A loop phenylalanine, sitting beside a proline, marks this site on the DUF4258 domain-containing protein from Thermodesulfobacteriota. The binder was a nanobody, numbered here sequentially rather than by an antibody scheme. All structures and outcomes below are computed predictions, plausible but untested by experiment.

Target sequence: MSQLEWIKAIEEGAVEWSAHALKTMFERDISREAVTHVIRTGEVIEEYPEDRPFPSTLILGFWQNKPLHAVTAYDTAGGRLYIITAYAPDERHFQPDWKVRRIK

Starting nanobody: QVQLVESGGGLVQPGGSLRLSCAASGFISGYAIWSWVRQAPGEGFEWVSSILGDFGTYDGDSAKGRFTTSRDDAKNTLYLQMSNLQPEDTGVYYCATRQPLPGSGVLESWGQGTQVTVSS

The two are predicted to dock like this:
Amino acid sequence: MSQLEWIKAIEEGAVEWSAHALKTMFERDISREAVTHVIRTGEVIEEYPEDRPFPSTLILGFWQNKPLHAVTAYDTAGGRLYIITAYAPDERHFQPDWKVRRIK
Amino acid sequence: QVQLVESGGGLVQPGGSLRLSCAASGFISGYAIWSWVRQAPGEGFEWVSSILGDFGTYDGDSAKGRFTTSRDDAKNTLYLQMSNLQPEDTGVYYCATRQPLPGSGVLESWGQGTQVTVSS
Repeated sequence: MSQLEWIKAIEEGAVEWSAHALKTMFERDISREAVTHVIRTGEVIEEYPEDRPFPSTLILGFWQNKPLHAVTAYDTAGGRLYIITAYAPDERHFQPDWKVRRIK
Repeated sequence: QVQLVESGGGLVQPGGSLRLSCAASGFISGYAIWSWVRQAPGEGFEWVSSILGDFGTYDGDSAKGRFTTSRDDAKNTLYLQMSNLQPEDTGVYYCATRQPLPGSGVLESWGQGTQVTVSS
């Protein structure tokens, strides 16, 4: 159900982008379109329901056959999705499925 | 790992003020969640306030109208300005961060806390 709420927020333009996230996305050549695609279609691989002020999630998806992680927080009462950051997972820290962290 | 050190606690009379600081050693990203959490004697943890990246400050019920949270990126320090303190504000005040890092997932760090005592 949360992902349906996130899709609705994206469709309604109820999305807040961190200025720092936008800067790093630009530096990493990650578009807003890529991130919203990942949020709509991706798989939740980590959840942090106790996060305050809002619960947060780590989402894995793919854009043009490349893996992306998106970190979001969702204000249920306000119906707003916050994009905290996005990045491409690397092979040094994640197994080939991009979900399981490599052991040090 | 980021190390967090709180300071500024002490004994204050009811109605008084204190300014708490939380100095970080290490990198704190601009999209980190940086929080104050407190624990009264014999009770669980209570969320006081957070700065959610560059989106702004979010206050718990106990903080609204009395406490102001701010962040100084140049000094790598979080502040809690407390005013009109009352005995029920007594407790240990902790600073905590959560920040998503590509290689570490979500890094969470806590300080050791600073004691605030409001008593006549």

At the start, the nanobody's CDR2 lay against that pair, target Pro53 and Phe54, and against target strand residues Tyr82 and Ile84. CDR3 covered target Tyr48, Val71 and Tyr87.

## Candidate 1: D54L and F55Q

Making D54L and F55Q together in CDR2 sharply decreased predicted affinity. Binder Asp54 had hydrogen-bonded to target Ser18 and the backbone of Ala19 and His20, while binder Phe55 rested against target Glu16, Trp17, Ser18, Tyr82 and Ile84. The variant could not be placed reliably. Leucine cannot make those hydrogen bonds and glutamine lacks a ring, so either could be responsible.

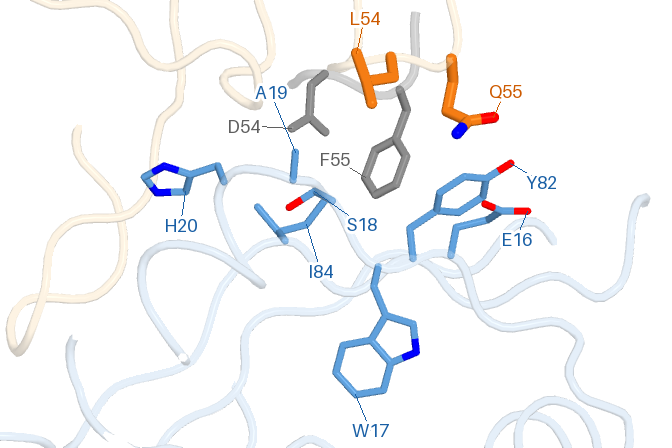
D54L and F55Q, with old side chains gray, new ones orange, and target residues including Ser18, His20 and Tyr82 blue. Only one of the repeated predictions is pictured each time, with dashes for its possible hydrogen bonds; only those that persist from model to model count as bonds in the text.

## Candidate 2: Y58D

The modelled interaction became far weaker with Y58D in CDR2. Binder Tyr58 had covered target Pro53 and Phe54, and with aspartate no dependable binding arrangement emerged. A short, charged side chain probably suits that nonpolar patch poorly.

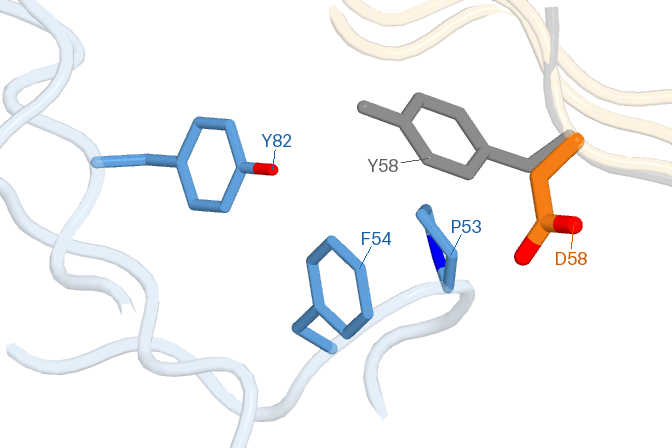
Y58D laid onto the earlier design's pose, beside target Pro53, Phe54 and Tyr82.

## Candidate 3: P100F

P100F, in CDR3, increased predicted affinity and was carried forward. Proline had touched target Val71 and Thr85. Phenylalanine kept Val71 and traded Thr85 for target Tyr48, suggesting that its larger hydrophobic surface fitted these strands better.

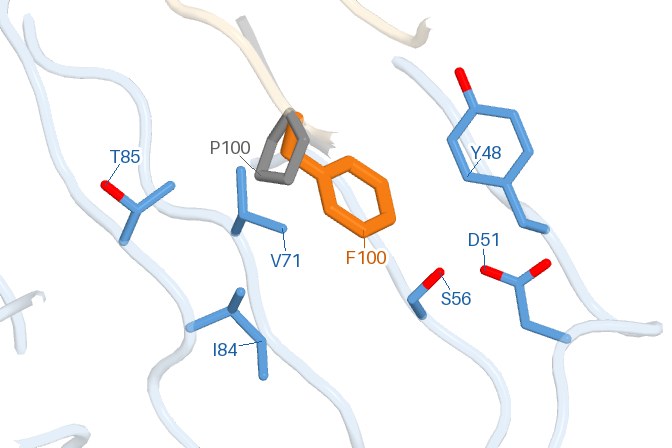
P100F among target Tyr48, Val71 and Thr85.

## Candidate 4: F55L

Predicted affinity decreased with F55L in CDR2. Leucine still met target Glu16, Ser18 and Tyr82 but lost Trp17 and Ile84. Hydrophobicity alone seemed insufficient where the ring had spanned a broad surface.

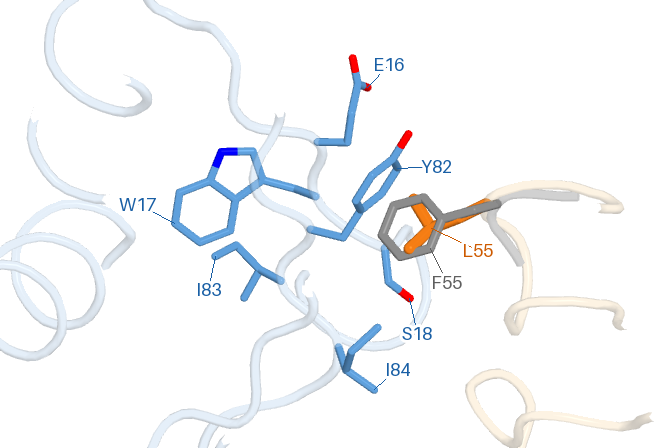
F55L against target Glu16, Trp17, Tyr82 and Ile84.

## Candidate 5: I33M

The CDR1 substitution I33M left predicted affinity about the same and was not kept. Isoleucine had only grazed target Asp51 and Arg52. Methionine leaned on Asp51, but binder Leu52 lost contact with target Tyr82, perhaps cancelling any benefit.

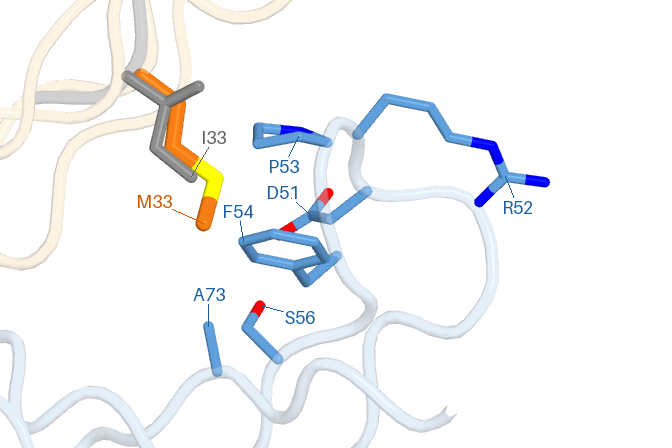
I33M near target Asp51, Arg52 and Pro53.

## Candidate 6: Y58L

Y58L made the modelled interaction much weaker. In the best design so far, binder Tyr58 both covered target Pro53 and Phe54 and hydrogen-bonded to target Tyr82. The leucine variant had no trustworthy placement, hinting that a branched side chain is a poor stand-in for the ring.

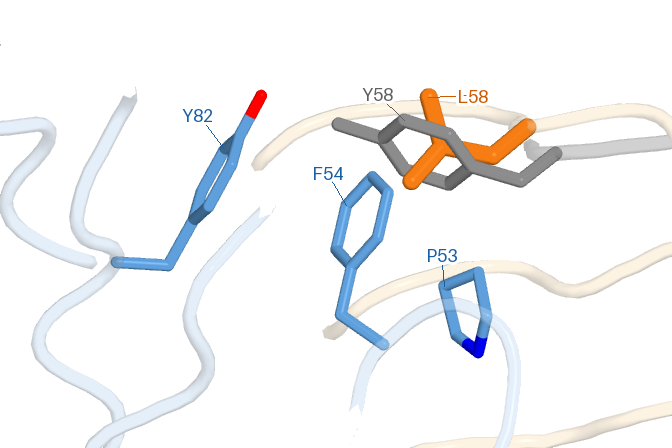
Y58L beside target Pro53, Phe54 and Tyr82.

## Candidate 7: Y31R

With Y31R in CDR1, the modelled interaction held steady, so tyrosine stayed. Both side chains lay against target His20 and Thr85. Arginine added target Ile84 and hydrogen-bonded to Thr85 instead of target Thr24, apparently an even exchange.

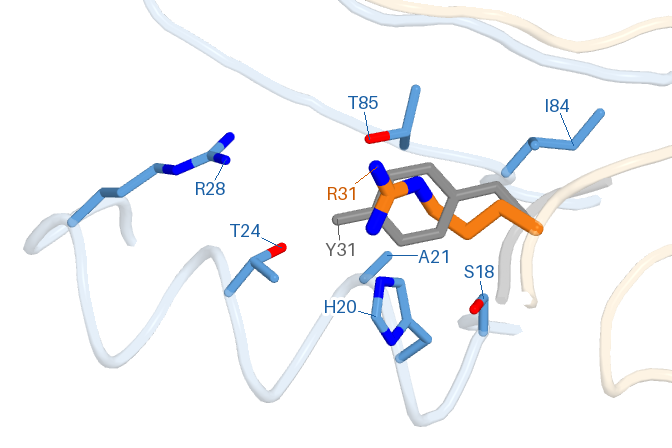
Y31R with target His20, Thr24, Ile84 and Thr85.

## Candidate 8: F100S

Shrinking the CDR3 side chain through F100S decreased predicted affinity. Phenylalanine had pressed against target Tyr48 and Val71, whereas serine merely brushed target Val71, Thr85, Tyr87 and Arg101. This fitted a preference for nonpolar bulk here.

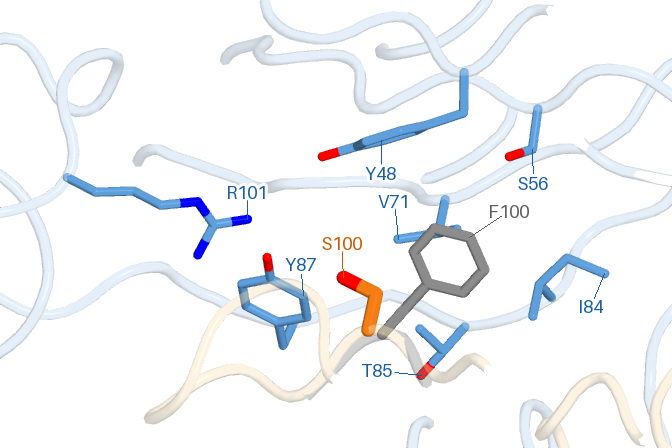
F100S near target Tyr48, Val71, Thr85 and Tyr87.

## Candidate 9: F55G

F55G caused a large decrease in predicted affinity. Glycine left nothing to replace the ring against target Glu16, Trp17, Ser18, Tyr82 and Ile84, and the nanobody's position became uncertain. Lost packing was the likely cause, possibly compounded by a more flexible CDR2.

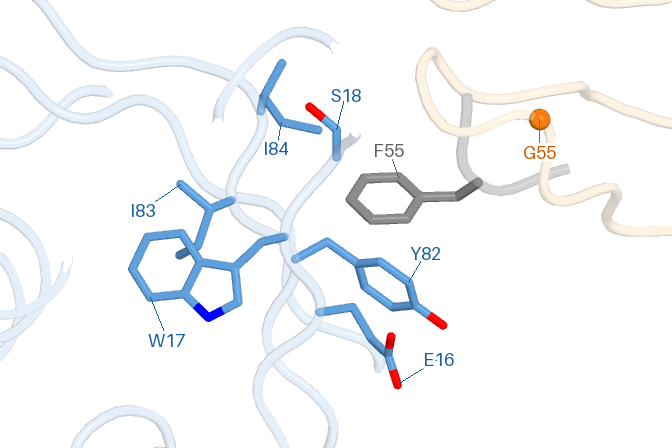
F55G facing target Glu16, Trp17, Tyr82 and Ile84.

## Candidate 10: L52F

The modelled interaction got stronger with L52F in CDR2, which joined P100F in the best design so far. Phenylalanine met the same target residues as leucine: Pro53, Phe54, Tyr82 and Ile84. It may have filled that hydrophobic space more completely. Elsewhere, the backbone of binder Gly103 gained a hydrogen bond to target Arg101.

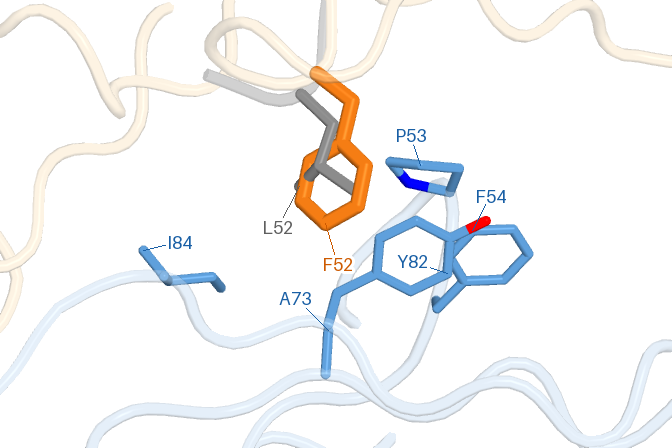
L52F among target Pro53, Phe54, Tyr82 and Ile84.

## Candidate 11: Y31F and F52R

Combining Y31F with F52R greatly weakened the modelled interaction. Binder Phe31 retained target Ile84 and Thr85 and added His20. Binder Arg52 hydrogen-bonded to target Ser56 and the backbone of target Arg52 and Phe54, but kept only Ile84 of its packing partners. Hydrogen bonds from binder Tyr58 and Gly103 also vanished. A charge in the hydrophobic patch seems the likelier culprit, although neither substitution was tried alone.

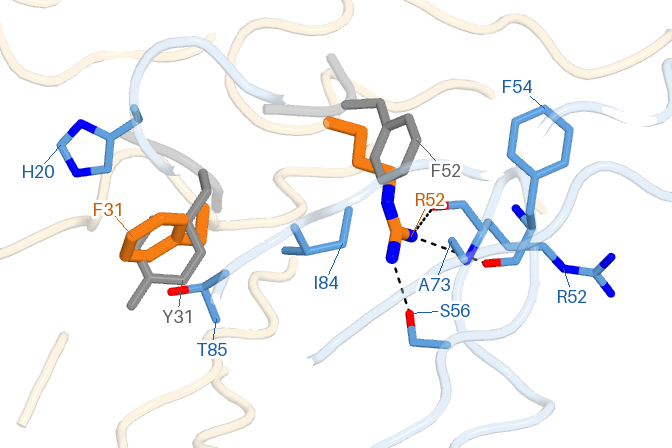
Y31F and F52R with target His20, Phe54, Ser56 and Ile84.

## Candidate 12: Y58F

Predicted affinity was essentially unchanged by Y58F, which was not adopted. Phenylalanine still covered target Pro53 and Phe54 and touched target Tyr82 without hydrogen-bonding to it. The ring therefore appeared to matter more than the hydroxyl.

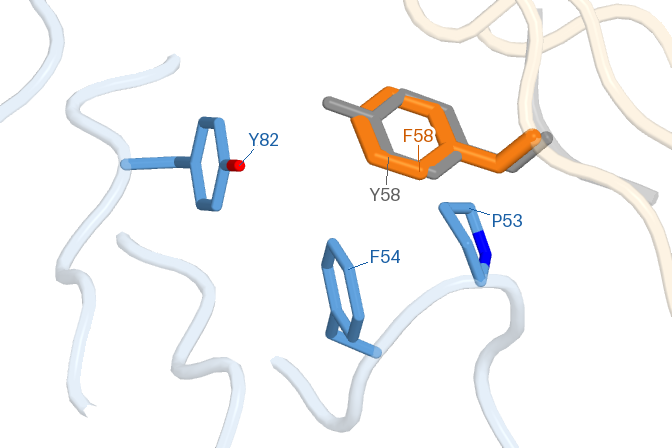
Y58F next to target Pro53, Phe54 and Tyr82.

## Candidate 13: Y58D

Y58D, now made alongside binder Phe52, again decreased predicted affinity steeply. Aspartate touched target Pro53 but lost both the contact with target Phe54 and the hydrogen bond to target Tyr82. It was probably too small and polar for this surface.

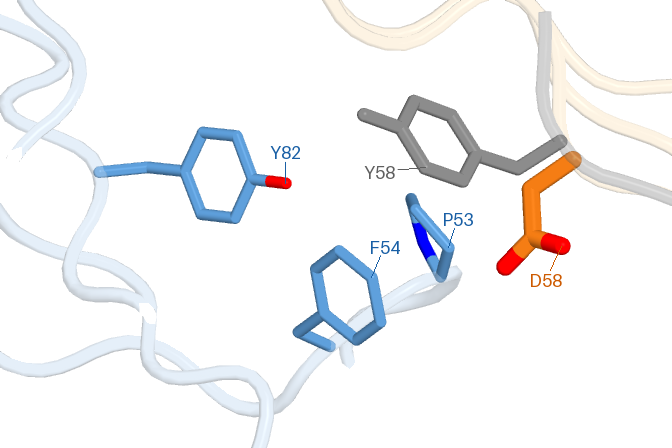
Y58D with target Pro53, Phe54 and Tyr82.

## Candidate 14: Y58L

On the same background, Y58L weakened the modelled interaction, though less drastically than before. Leucine kept target Pro53 and Phe54 but lost the hydrogen bond to target Tyr82. Since phenylalanine had lost that bond without penalty, the missing ring is the better explanation.

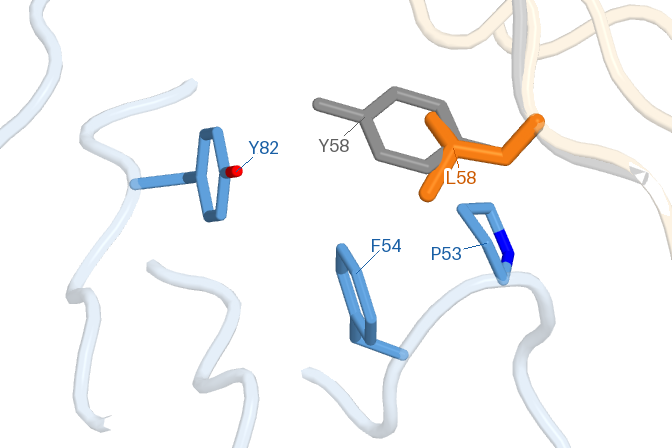
Y58L near target Pro53, Phe54 and Tyr82.

## Candidate 15: F100L and P102F

The CDR3 pair F100L and P102F made no appreciable difference to predicted affinity, and neither was retained. Binder Leu100 preserved the contacts with target Tyr48 and Val71. Binder Phe102 extended beyond proline's packing partner, target Tyr87, to Pro89, Asp90, His93 and Phe94. The contacts do not explain why this wider footprint brought no gain.

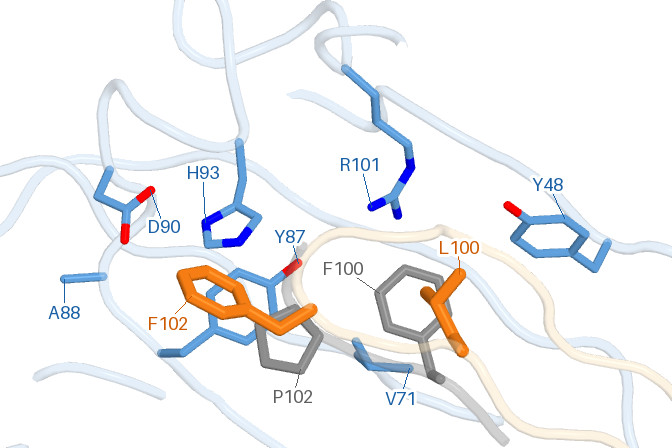
F100L and P102F with target Tyr48, Val71, Tyr87 and His93.

## Candidate 16: I33T and V106G

Predicted affinity increased when I33T in CDR1 accompanied V106G in CDR3, and both were kept. Binder Thr33, like isoleucine, only skimmed target Arg52 and Pro53. Binder Gly106 gave up valine's contact with target Tyr48 and made a backbone hydrogen bond to target Glu46.

Nearby, binder Ser104 replaced Gly103 in bonding to target Arg101, binder Phe100 reached target Ser56, and binder Glu108 approached the like-charged target Asp51. Glycine may have let CDR3 settle differently, but the credit cannot be assigned to either substitution alone.

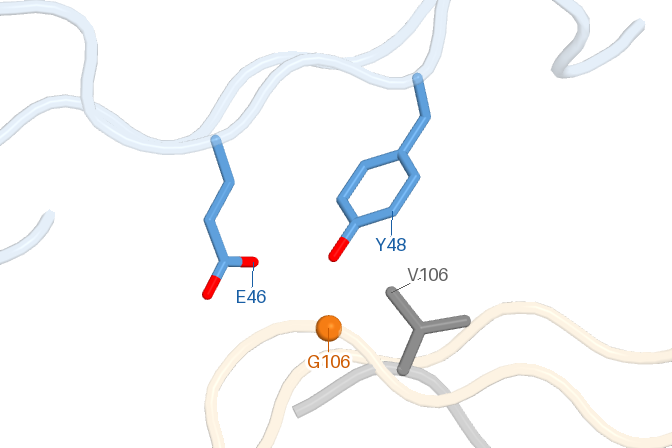
V106G beside target Glu46 and Tyr48.

## What this target wants

Candidate 16 was the best design overall, carrying I33T, L52F, P100F and V106G, with a far stronger modelled interaction than the start and a confidently predicted interface.

Final nanobody: QVQLVESGGGLVQPGGSLRLSCAASGFISGYATWSWVRQAPGEGFEWVSSIFGDFGTYDGDSAKGRFTTSRDDAKNTLYLQMSNLQPEDTGVYYCATRQFLPGSGGLESWGQGTQVTVSS

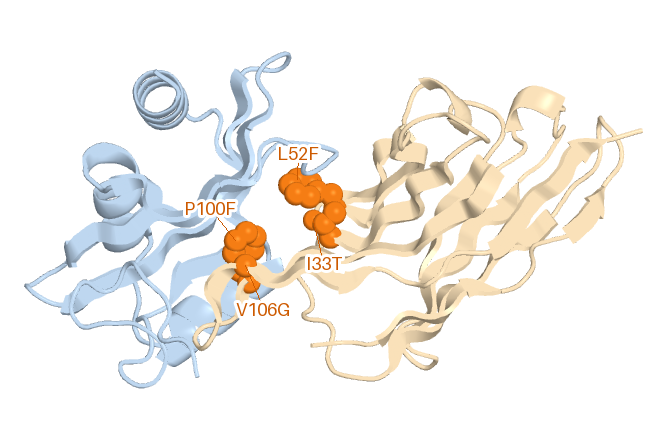
The final complex, with the target pale blue, the binder pale orange and side chains differing from the start as orange spheres.

The predictions favor an aromatic CDR2 around target Pro53, Phe54, Tyr82 and Ile84: phenylalanine at binder positions 52 and 55, and tyrosine or phenylalanine at 58. Leucine fell short at all three. Binder Asp54 supplied hydrogen bonds at the start of a target helix, though its contribution was never isolated.

In CDR3, they favor a sizeable hydrophobic residue at 100, against target Tyr48 and Val71, and Gly106 when paired with Thr33 in CDR1. Binder position 31 accepted tyrosine or arginine. Binder Trp47, against target Arg52 and Pro53, and binder Arg98, salt-bridged to target Asp51, were never varied.

Above all, the predictions argue against shrinking the CDR2 rings or putting charge on the hydrophobic patch, even when new hydrogen bonds come with it.